User: The target is a FeoA family protein: MRPEVIPLAMCPEGCEGIVVEVNGGMGLIRRLAELGFTKGARVRVLHSSPPGPVLVMVKGSRIALGRGVAMRVMISLQEVI

The starting nanobody, numbered sequentially along its chain: QLQLVESGGGLVQAGGSLRLSCTASGSAYYMGWFRQGPGKEREFVASILVRSGYTYYVDSVKGRFTISRDNAKNTLYLQMNSLKSEDTAVYYCAAVSVPGGIVLAHWGKGTRVTVSS

Backbone model:
Amino acid sequence: MRPEVIPLAMCPEGCEGIVVEVNGGMGLIRRLAELGFTKGARVRVLHSSPPGPVLVMVKGSRIALGRGVAMRVMISLQEVI
Amino acid sequence: QLQLVESGGGLVQAGGSLRLSCTASGSAYYMGWFRQGPGKEREFVASILVRSGYTYYVDSVKGRFTISRDNAKNTLYLQMNSLKSEDTAVYYCAAVSVPGGIVLAHWGKGTRVTVSS
């Protein structure tokens, strides 16, 4: 396991990362890929206030993900300094 | 660096209970439990937002598992009741910290839980 990988739903607002994988069945993986959540895609958390959805920026679009779905999107955090 | 040390894993019969612990060496923003069963991808189990105490569970453990935290001991718990064979996995503690506004992820080494029938 890589120490910089976490679910998108656990990232605070302003957090940026790179999609590593989506944990789920083929239908979920395909649906999220259509929204831009493909391996290597850059994402940024715009708003995350539990229990509400997670609003993210991906490929220039603002996408709202239910928290359960956002727990399945695994991202690699950028390590700085 | 934030260190996470899990304990409490073991062998338990189906229907039984087990409590996992994870001691953190410092402050965290978010903490959670994940698990990886044999031949499976790592999956989310439960999380707690440290400041507010907000908890969230994967559907398959709702009503059976309870995540909690003892702030004085800097320790995260997972109470697992009504255990099933499909709960067999290595359980990992995870944390997100935000030192100086920089988001960091931390993972423990894991603790093995085996549920026998």
């Amino acid at each position: 396991m890589r120490p910089e990988v976490i679910p998108l739903a656990m990232c605070p607002e302003g957090c940026e990362g790179i999609v590593v994988e989506v944990n789920g069945g083929m239908g979920l993986i395909r649906r999220l890929a259509e929204l831009g959540f493909t391996k290597g895609a850059r994402v940024r958390v715009l708003h995350s206030s539990p229990p509400g959805p997670v609003l993210v920026m991906v490929k220039g679009s603002r996408i709202a993900l239910g928290r359960g779905v956002a727990m399945r999107v695994m991202i690699s955090l950028q390590e700085v300094i | 660096q934030l260190q996470l040390v899990e304990s409490g894993g073991g062998l338990v019969q189906a229907g039984g209970s087990l409590r996992l612990s994870c001691t953190a060496s410092g402050s965290a923003y978010y903490m959670g439990w994940f698990r990886q069963g044999p031949g499976k991808e790592r999956e989310f189990v439960a999380s707690i937002l440290v400041r507010s105490g907000y908890t969230y569970y994967v559907d398959s453990v709702k009503g059976r598992f309870t995540i909690s935290r003892d702030n004085a001991k800097n320790t995260l718990y997972l109470q697992m009741n009504s255990l099933k064979s499909e709960d067999t996995a290595v359980y990992y503690c995870a944390a997100v910290s935000v030192p100086g506004g920089i988001v960091l992820a931390h993972w423990g080494k894991g603790t093995r839980v085996t549920v026998s029938s």

Model: Every structure and binding outcome here comes from prediction, not measurement.

User: Is valine in place of the binder's Tyr29, in CDR1, neutral for binding?

Model: No, it's predicted to be highly detrimental. Tyr29 rests against target Pro12, whereas the mutant has no reliable pose. Aromatic rings stack well on proline, and the much smaller valine probably cannot supply that surface. The starting design remains the reference.

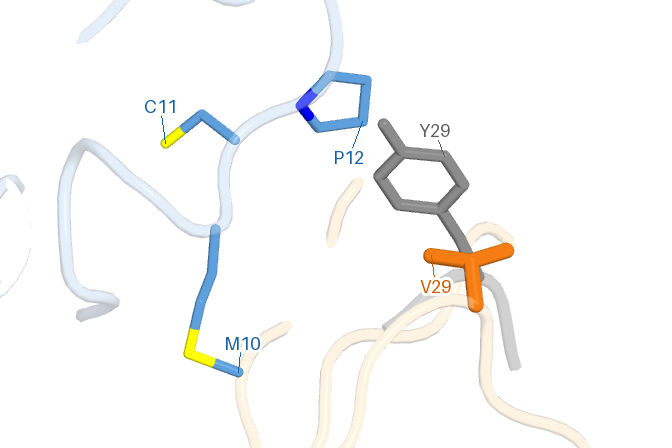
Valine in place of Tyr29 near target Met10, Cys11 and Pro12, with the old side chain gray, the new one orange and target residues blue. Here and below, any dashes link polar atoms that lie close in one sampled model; the description keeps to bonds found in a majority of the models.

User: Are isoleucine in place of Tyr30, leucine in place of Tyr54 and tyrosine in place of Val96 together an improvement or a regression?

Model: A large predicted regression. The mutations span all three CDRs: Tyr30 touches target Met10, Tyr54 meets target Pro50, Pro51 and Arg67, and Val96 sits against target Ile6 and Met10. The mutant cannot be placed confidently, and no single mutation can be blamed.

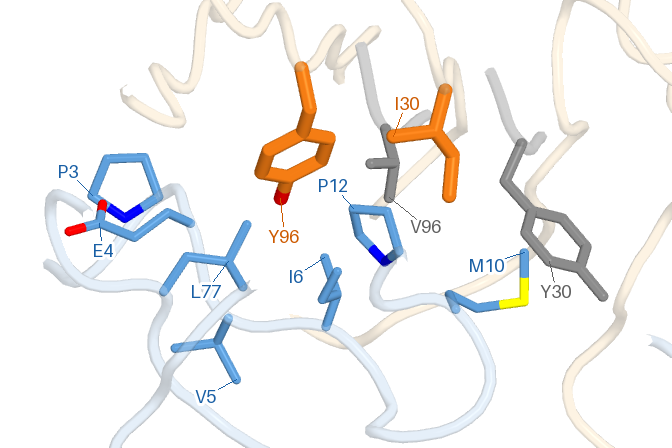
Tyrosine in place of Val96 and isoleucine in place of Tyr30, near target Ile6, Met10 and Pro12.

User: Were the binder to carry arginine in place of Tyr30, alanine in place of Gly32 and tryptophan in place of Tyr56, how would it fare?

Model: Likely far worse than the reference. Tyr30 and, marginally, Gly32 touch target Met10, while Tyr56, just past CDR2, lies against target Arg67 and hydrogen-bonds to the target's Gly68 backbone. Charge or crowding beside the methionine could hurt, but without a dependable mutant pose the cause stays open.

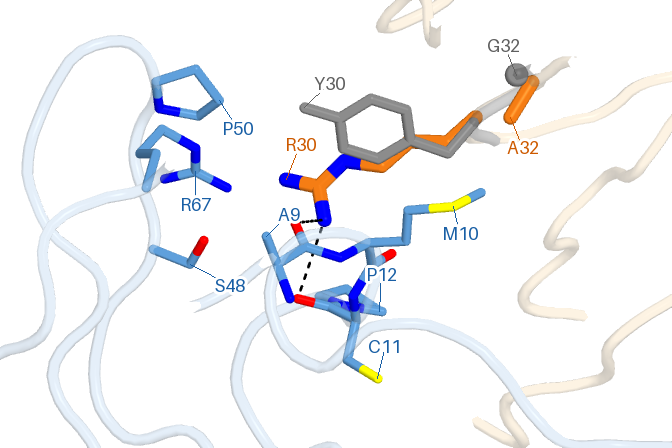
Arginine in place of Tyr30 and alanine in place of Gly32, near target Ala9, Met10 and Pro12.

User: True or false: arginine in place of Ile102, in CDR3, strengthens binding.

Model: True, predicted binding improves. Isoleucine touches target Val80, while arginine finds no consistent partner, so the contacts don't explain the gain. A charged side chain may simply suit a position near solvent. This mutant becomes the reference.

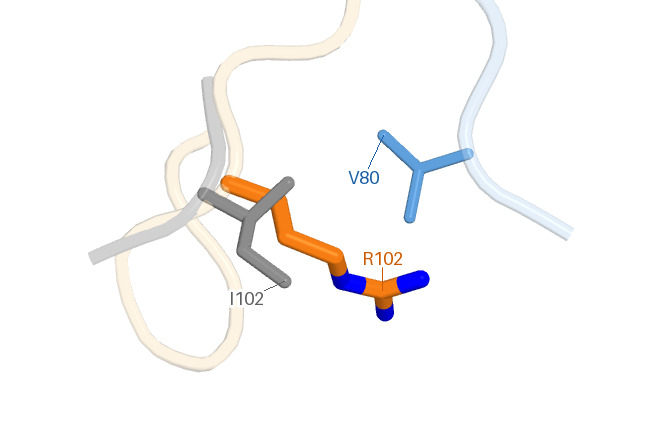
Arginine in place of Ile102, near target Val80.

User: Which direction does binding move with serine in place of Tyr30, glutamine in place of Leu49 and serine in place of Val103?

Model: Upward, in the prediction. Ser30 keeps the contact with target Met10 and adds a hydrogen bond to its backbone, plausibly because a short side chain brings the hydroxyl within reach. Gln49, in CDR2, meets target Pro50 as leucine does. Ser103, in CDR3, retains target Cys15 but gives up Pro12 and Leu77. Elsewhere, binder Tyr29 gains target Met10, and binder Trp107 gains target Ile6. All three mutations carry forward, their contributions unresolved.

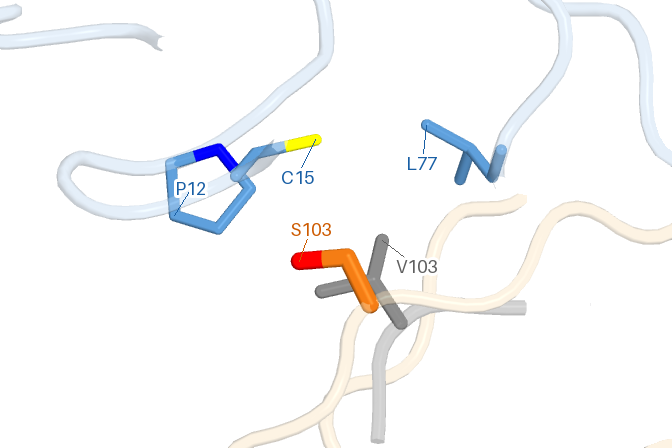
Serine in place of Val103, near target Pro12, Cys15 and Leu77.

User: Is alanine in place of Arg51, in CDR2, an upgrade or a downgrade?

Model: Neither; a predicted sideways move. Neither side chain engages the target steadily, which probably explains why losing the charge matters so little. The reference keeps Arg51.

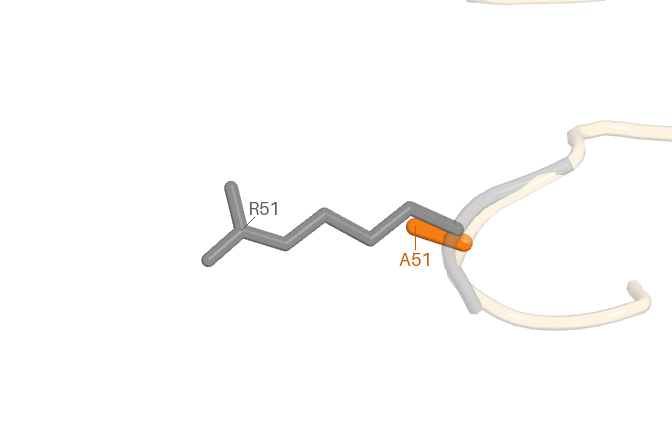
Alanine in place of Arg51, with no target residue near enough to draw.

User: Is it neutral to put threonine in place of Ser30 and lysine in place of Arg102?

Model: Yes, neutral as modelled. Threonine also carries a hydroxyl, and preserves both the packing and the backbone hydrogen bond with target Met10. Lysine keeps the positive charge but lacks the contact with target Val80 that Arg102 makes in this reference. Neither mutation is kept.

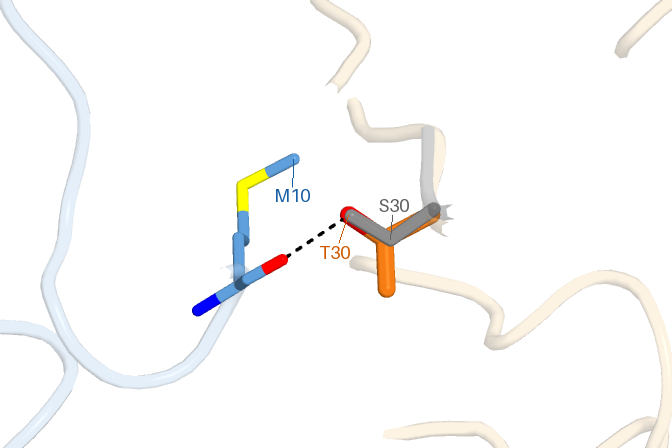
Threonine in place of Ser30, beside target Met10.

User: Is the mutant with tryptophan in place of Leu104 and phenylalanine in place of Ala105 an improvement or a regression?

Model: A severe regression in predicted binding. Late in CDR3, position 104 trades target Glu79 for Gln78, while 105 still touches target Glu4 and Ile6. However, binder Tyr56 and Trp107 lose their hydrogen bonds to the target backbone at Gly68 and Val5, and binder Val96 loses target Ile6. The two added rings may push the interface out of register.

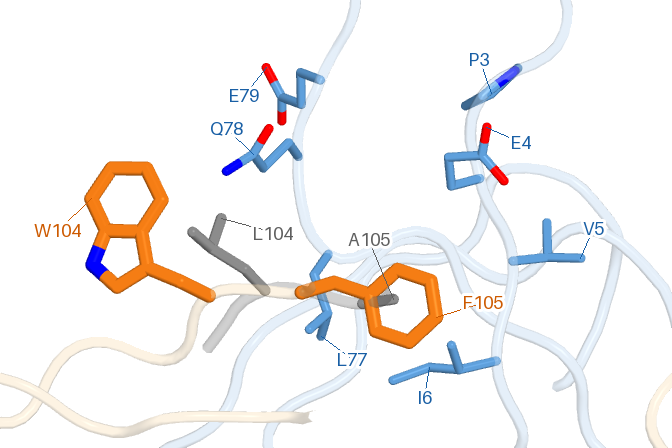
Tryptophan in place of Leu104 and phenylalanine in place of Ala105, near target Glu4, Ile6, Gln78 and Glu79.

User: With glutamine in place of Tyr56 and leucine in place of Ala105, how would the binder fare?

Model: Better than the reference, by prediction. Gln56 keeps target Arg67 and Met71, and the backbone hydrogen bond moves from target Gly68 to Arg67. Leu105 leaves target Glu4 but holds Ile6, a natural aliphatic partner. In the binder's framework, Phe34 gains target Ile6 and Phe44 gains target Pro7 and Met10, although binder Val96 loses target Ile6 and Met10, and binder Arg42 loses target Met1. Together the mutations may seat the framework better on this hydrophobic patch, and both join the reference.

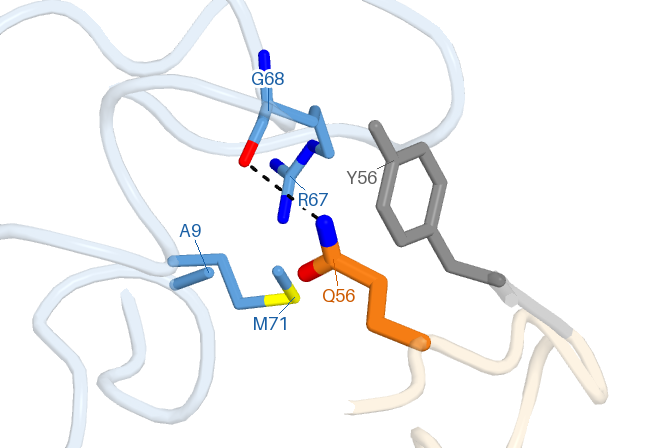
Glutamine in place of Tyr56, near target Arg67, Gly68 and Met71.

User: True or false: tryptophan in place of both Met31 and Tyr54 strengthens binding.

Model: False; predicted binding gets much weaker. Position 31, ending CDR1, only grazes target Met10 either way, and Trp54 keeps target Pro50, Pro51 and Arg67. Yet binder Ser30 stops packing against target Met10, and binder Gln56 loses target Arg67, hydrogen bond included. The extra bulk may displace these neighbours.

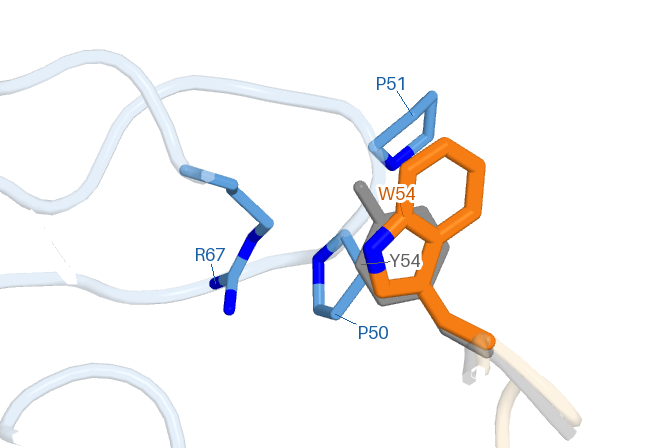
Tryptophan in place of Tyr54, near target Pro50, Pro51 and Arg67.

User: Which way does binding move with alanine in place of Arg51, tyrosine in place of Gln56 and valine in place of Leu105?

Model: Downward, as computed. Position 51 still has no stable partner. Tyr56 touches target Gly68 and Met71 but lacks glutamine's bond to the target's Arg67 backbone, while Val105 keeps target Ile6 and adds Leu77. Binder Ser30 loses its packing against target Met10, and binder Val96 and Val98 lose target Pro12. Since Ala51 alone is neutral, suspicion falls on the other two mutations.

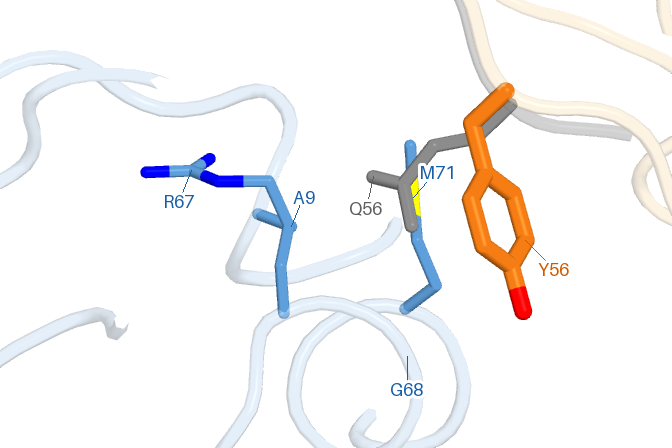
Tyrosine in place of Gln56, near target Ala9, Arg67, Gly68 and Met71.

User: Do tyrosine in place of Gln56, arginine in place of Pro99 and proline in place of Ser103 make an upgrade or a downgrade?

Model: A steep predicted downgrade. Tyr56 holds only target Met71, losing the bond to target Arg67. Position 99 has no lasting contact either way, and Pro103 touches target Pro12 and Cys15, as serine now does. Relocating a proline could reshape CDR3, but that effect cannot be separated from the loss at 56.

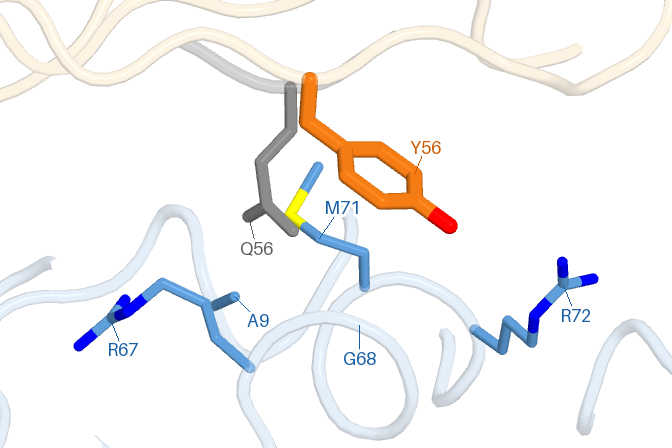
Tyrosine in place of Gln56, near target Arg67, Met71 and Arg72.

User: Is lysine in place of Gly32 a neutral change?

Model: No, it's expected to be very detrimental. Gly32, on the strand after CDR1, just brushes target Met10, and the mutant yields no trustworthy pose. Glycine probably leaves room for the methionine that a long, charged side chain would fill.

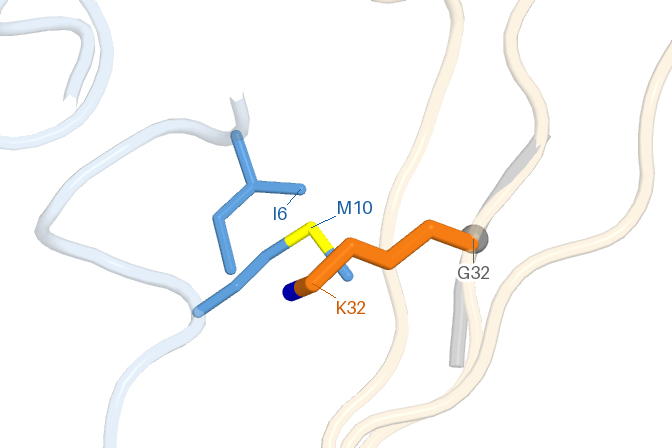
Lysine in place of Gly32, overlaid on the reference pose near target Ile6 and Met10.

User: Are tryptophan in place of Met31, glutamate in place of Tyr54 and valine in place of Ser103 an improvement or a regression?

Model: A large computed regression. Glu54 forms a salt bridge with target Arg67 but loses target Pro50, while contacts at 31 and 103 are unchanged. Binder Gln49 gains a bond to the target's Ala9 backbone, and binder Ser52 reaches target Pro50. Against that, binder Lys62 nears the like-charged target Arg72, binder Gln56 loses target Arg67, and binder Ser30 no longer packs against target Met10. Those last two losses occur in both Trp31 mutants, suggesting that tryptophan distorts this region, though neither mutant isolates it.

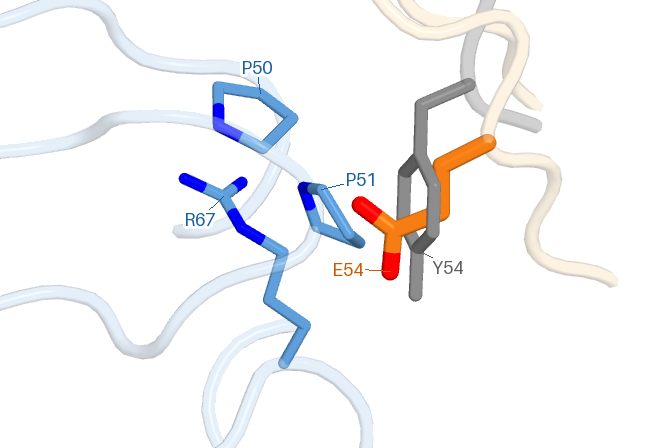
Glutamate in place of Tyr54, near target Pro50, Pro51 and Arg67.

User: Were the binder to carry phenylalanine in place of Tyr29 and alanine in place of Ser103, how would it fare?

Model: Likely worse than the reference. Each mutation removes a hydroxyl, yet Phe29 keeps target Cys11 and Pro12, and Ala103 keeps target Pro12 and Cys15. Binder Gln49 even gains a hydrogen bond to the target's Ala9 backbone. The contacts leave this decline unexplained.

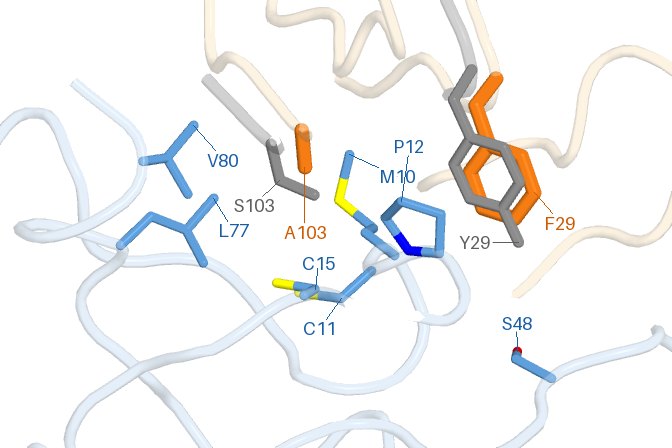
Phenylalanine in place of Tyr29 and alanine in place of Ser103, near target Cys11, Pro12 and Cys15.

User: True or false: methionine in place of Ser103 with asparagine in place of Leu105 strengthens binding.

Model: False; modelled binding gets far weaker. Met103 adds target Gly14. Asn105 keeps target Ile6, adds Glu4 and Leu77, and hydrogen-bonds to the target's Pro3 backbone. Binder Val96 regains target Ile6, but binder Phe34 loses it, and binder Phe44 loses target Pro7 and Met10. The new contacts apparently cannot replace that hydrophobic framework packing.

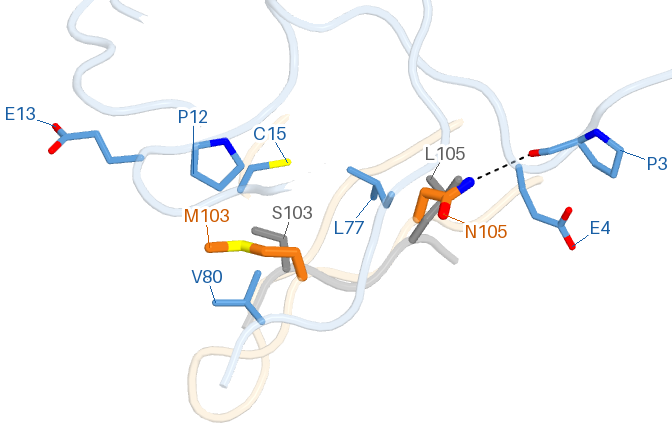
Methionine in place of Ser103 and asparagine in place of Leu105, near target Pro3, Glu4, Pro12 and Cys15.

User: Which direction does binding move with threonine in place of Leu104?

Model: Nowhere; predicted binding stays flat. Both side chains only skim target Leu77, so a smaller, more polar residue probably has little to lose here. The reference keeps Leu104.

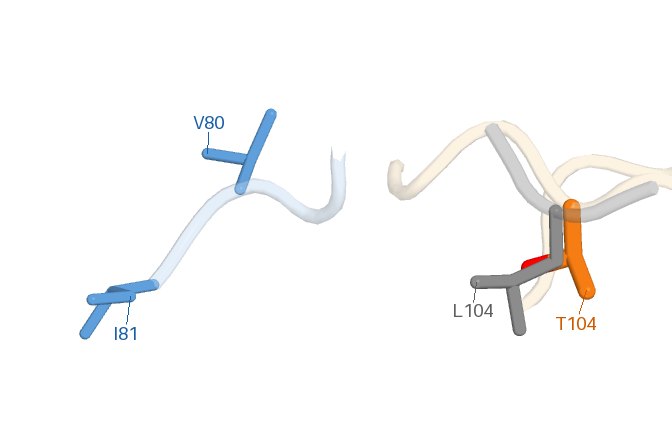
Threonine in place of Leu104, near target Val80 and Ile81.

User: Which design is best overall, and what does this target want from a binder?

Model: The best carries Ser30, Gln49, Gln56, Arg102, Ser103 and Leu105. It has a confidently modelled interface and is predicted to bind far better than the start.

Its sequence is: QLQLVESGGGLVQAGGSLRLSCTASGSAYSMGWFRQGPGKEREFVASIQVRSGYTQYVDSVKGRFTISRDNAKNTLYLQMNSLKSEDTAVYYCAAVSVPGGRSLLHWGKGTRVTVSS

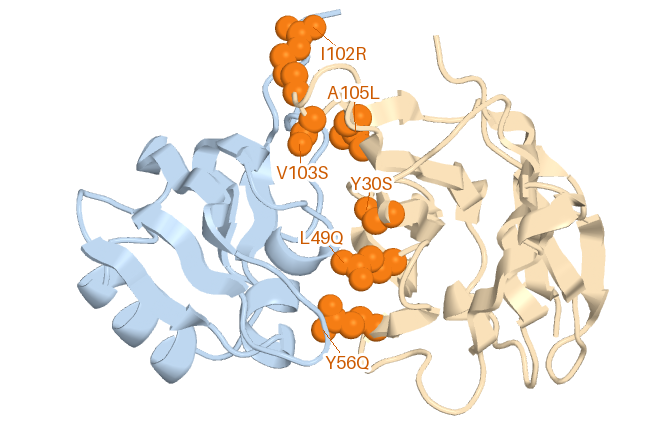
The final complex, with the target pale blue, the binder pale orange and side chains that differ from the start as orange spheres.

The predictions favor a hydrophobic centre, with binder Phe34, Phe44, Leu105 and Trp107 covering target Ile6, Pro7, Met10 and Met71. They also favor keeping tyrosines against the target's prolines: binder Tyr29 on Pro12, and binder Tyr54 on Pro50 and Pro51.

Around that centre, they favor polar side chains that reach the target backbone: serine or threonine at binder position 30 for target Met10, and glutamine at 56 for target Arg67. Serine at 103 and a positive residue at 102 suit CDR3, while binder Arg42 and Asp59 form salt bridges with target Glu4 and Arg72. Among the retained mutations, only Arg102 is assessed alone.

The predictions tolerate alanine at binder position 51 and threonine at 104. They disfavor valine at 29, lysine at 32, and combinations that add large rings at 31 and 54 or at 104 and 105, break the bond to target Arg67, or pull the framework phenylalanines off the hydrophobic patch.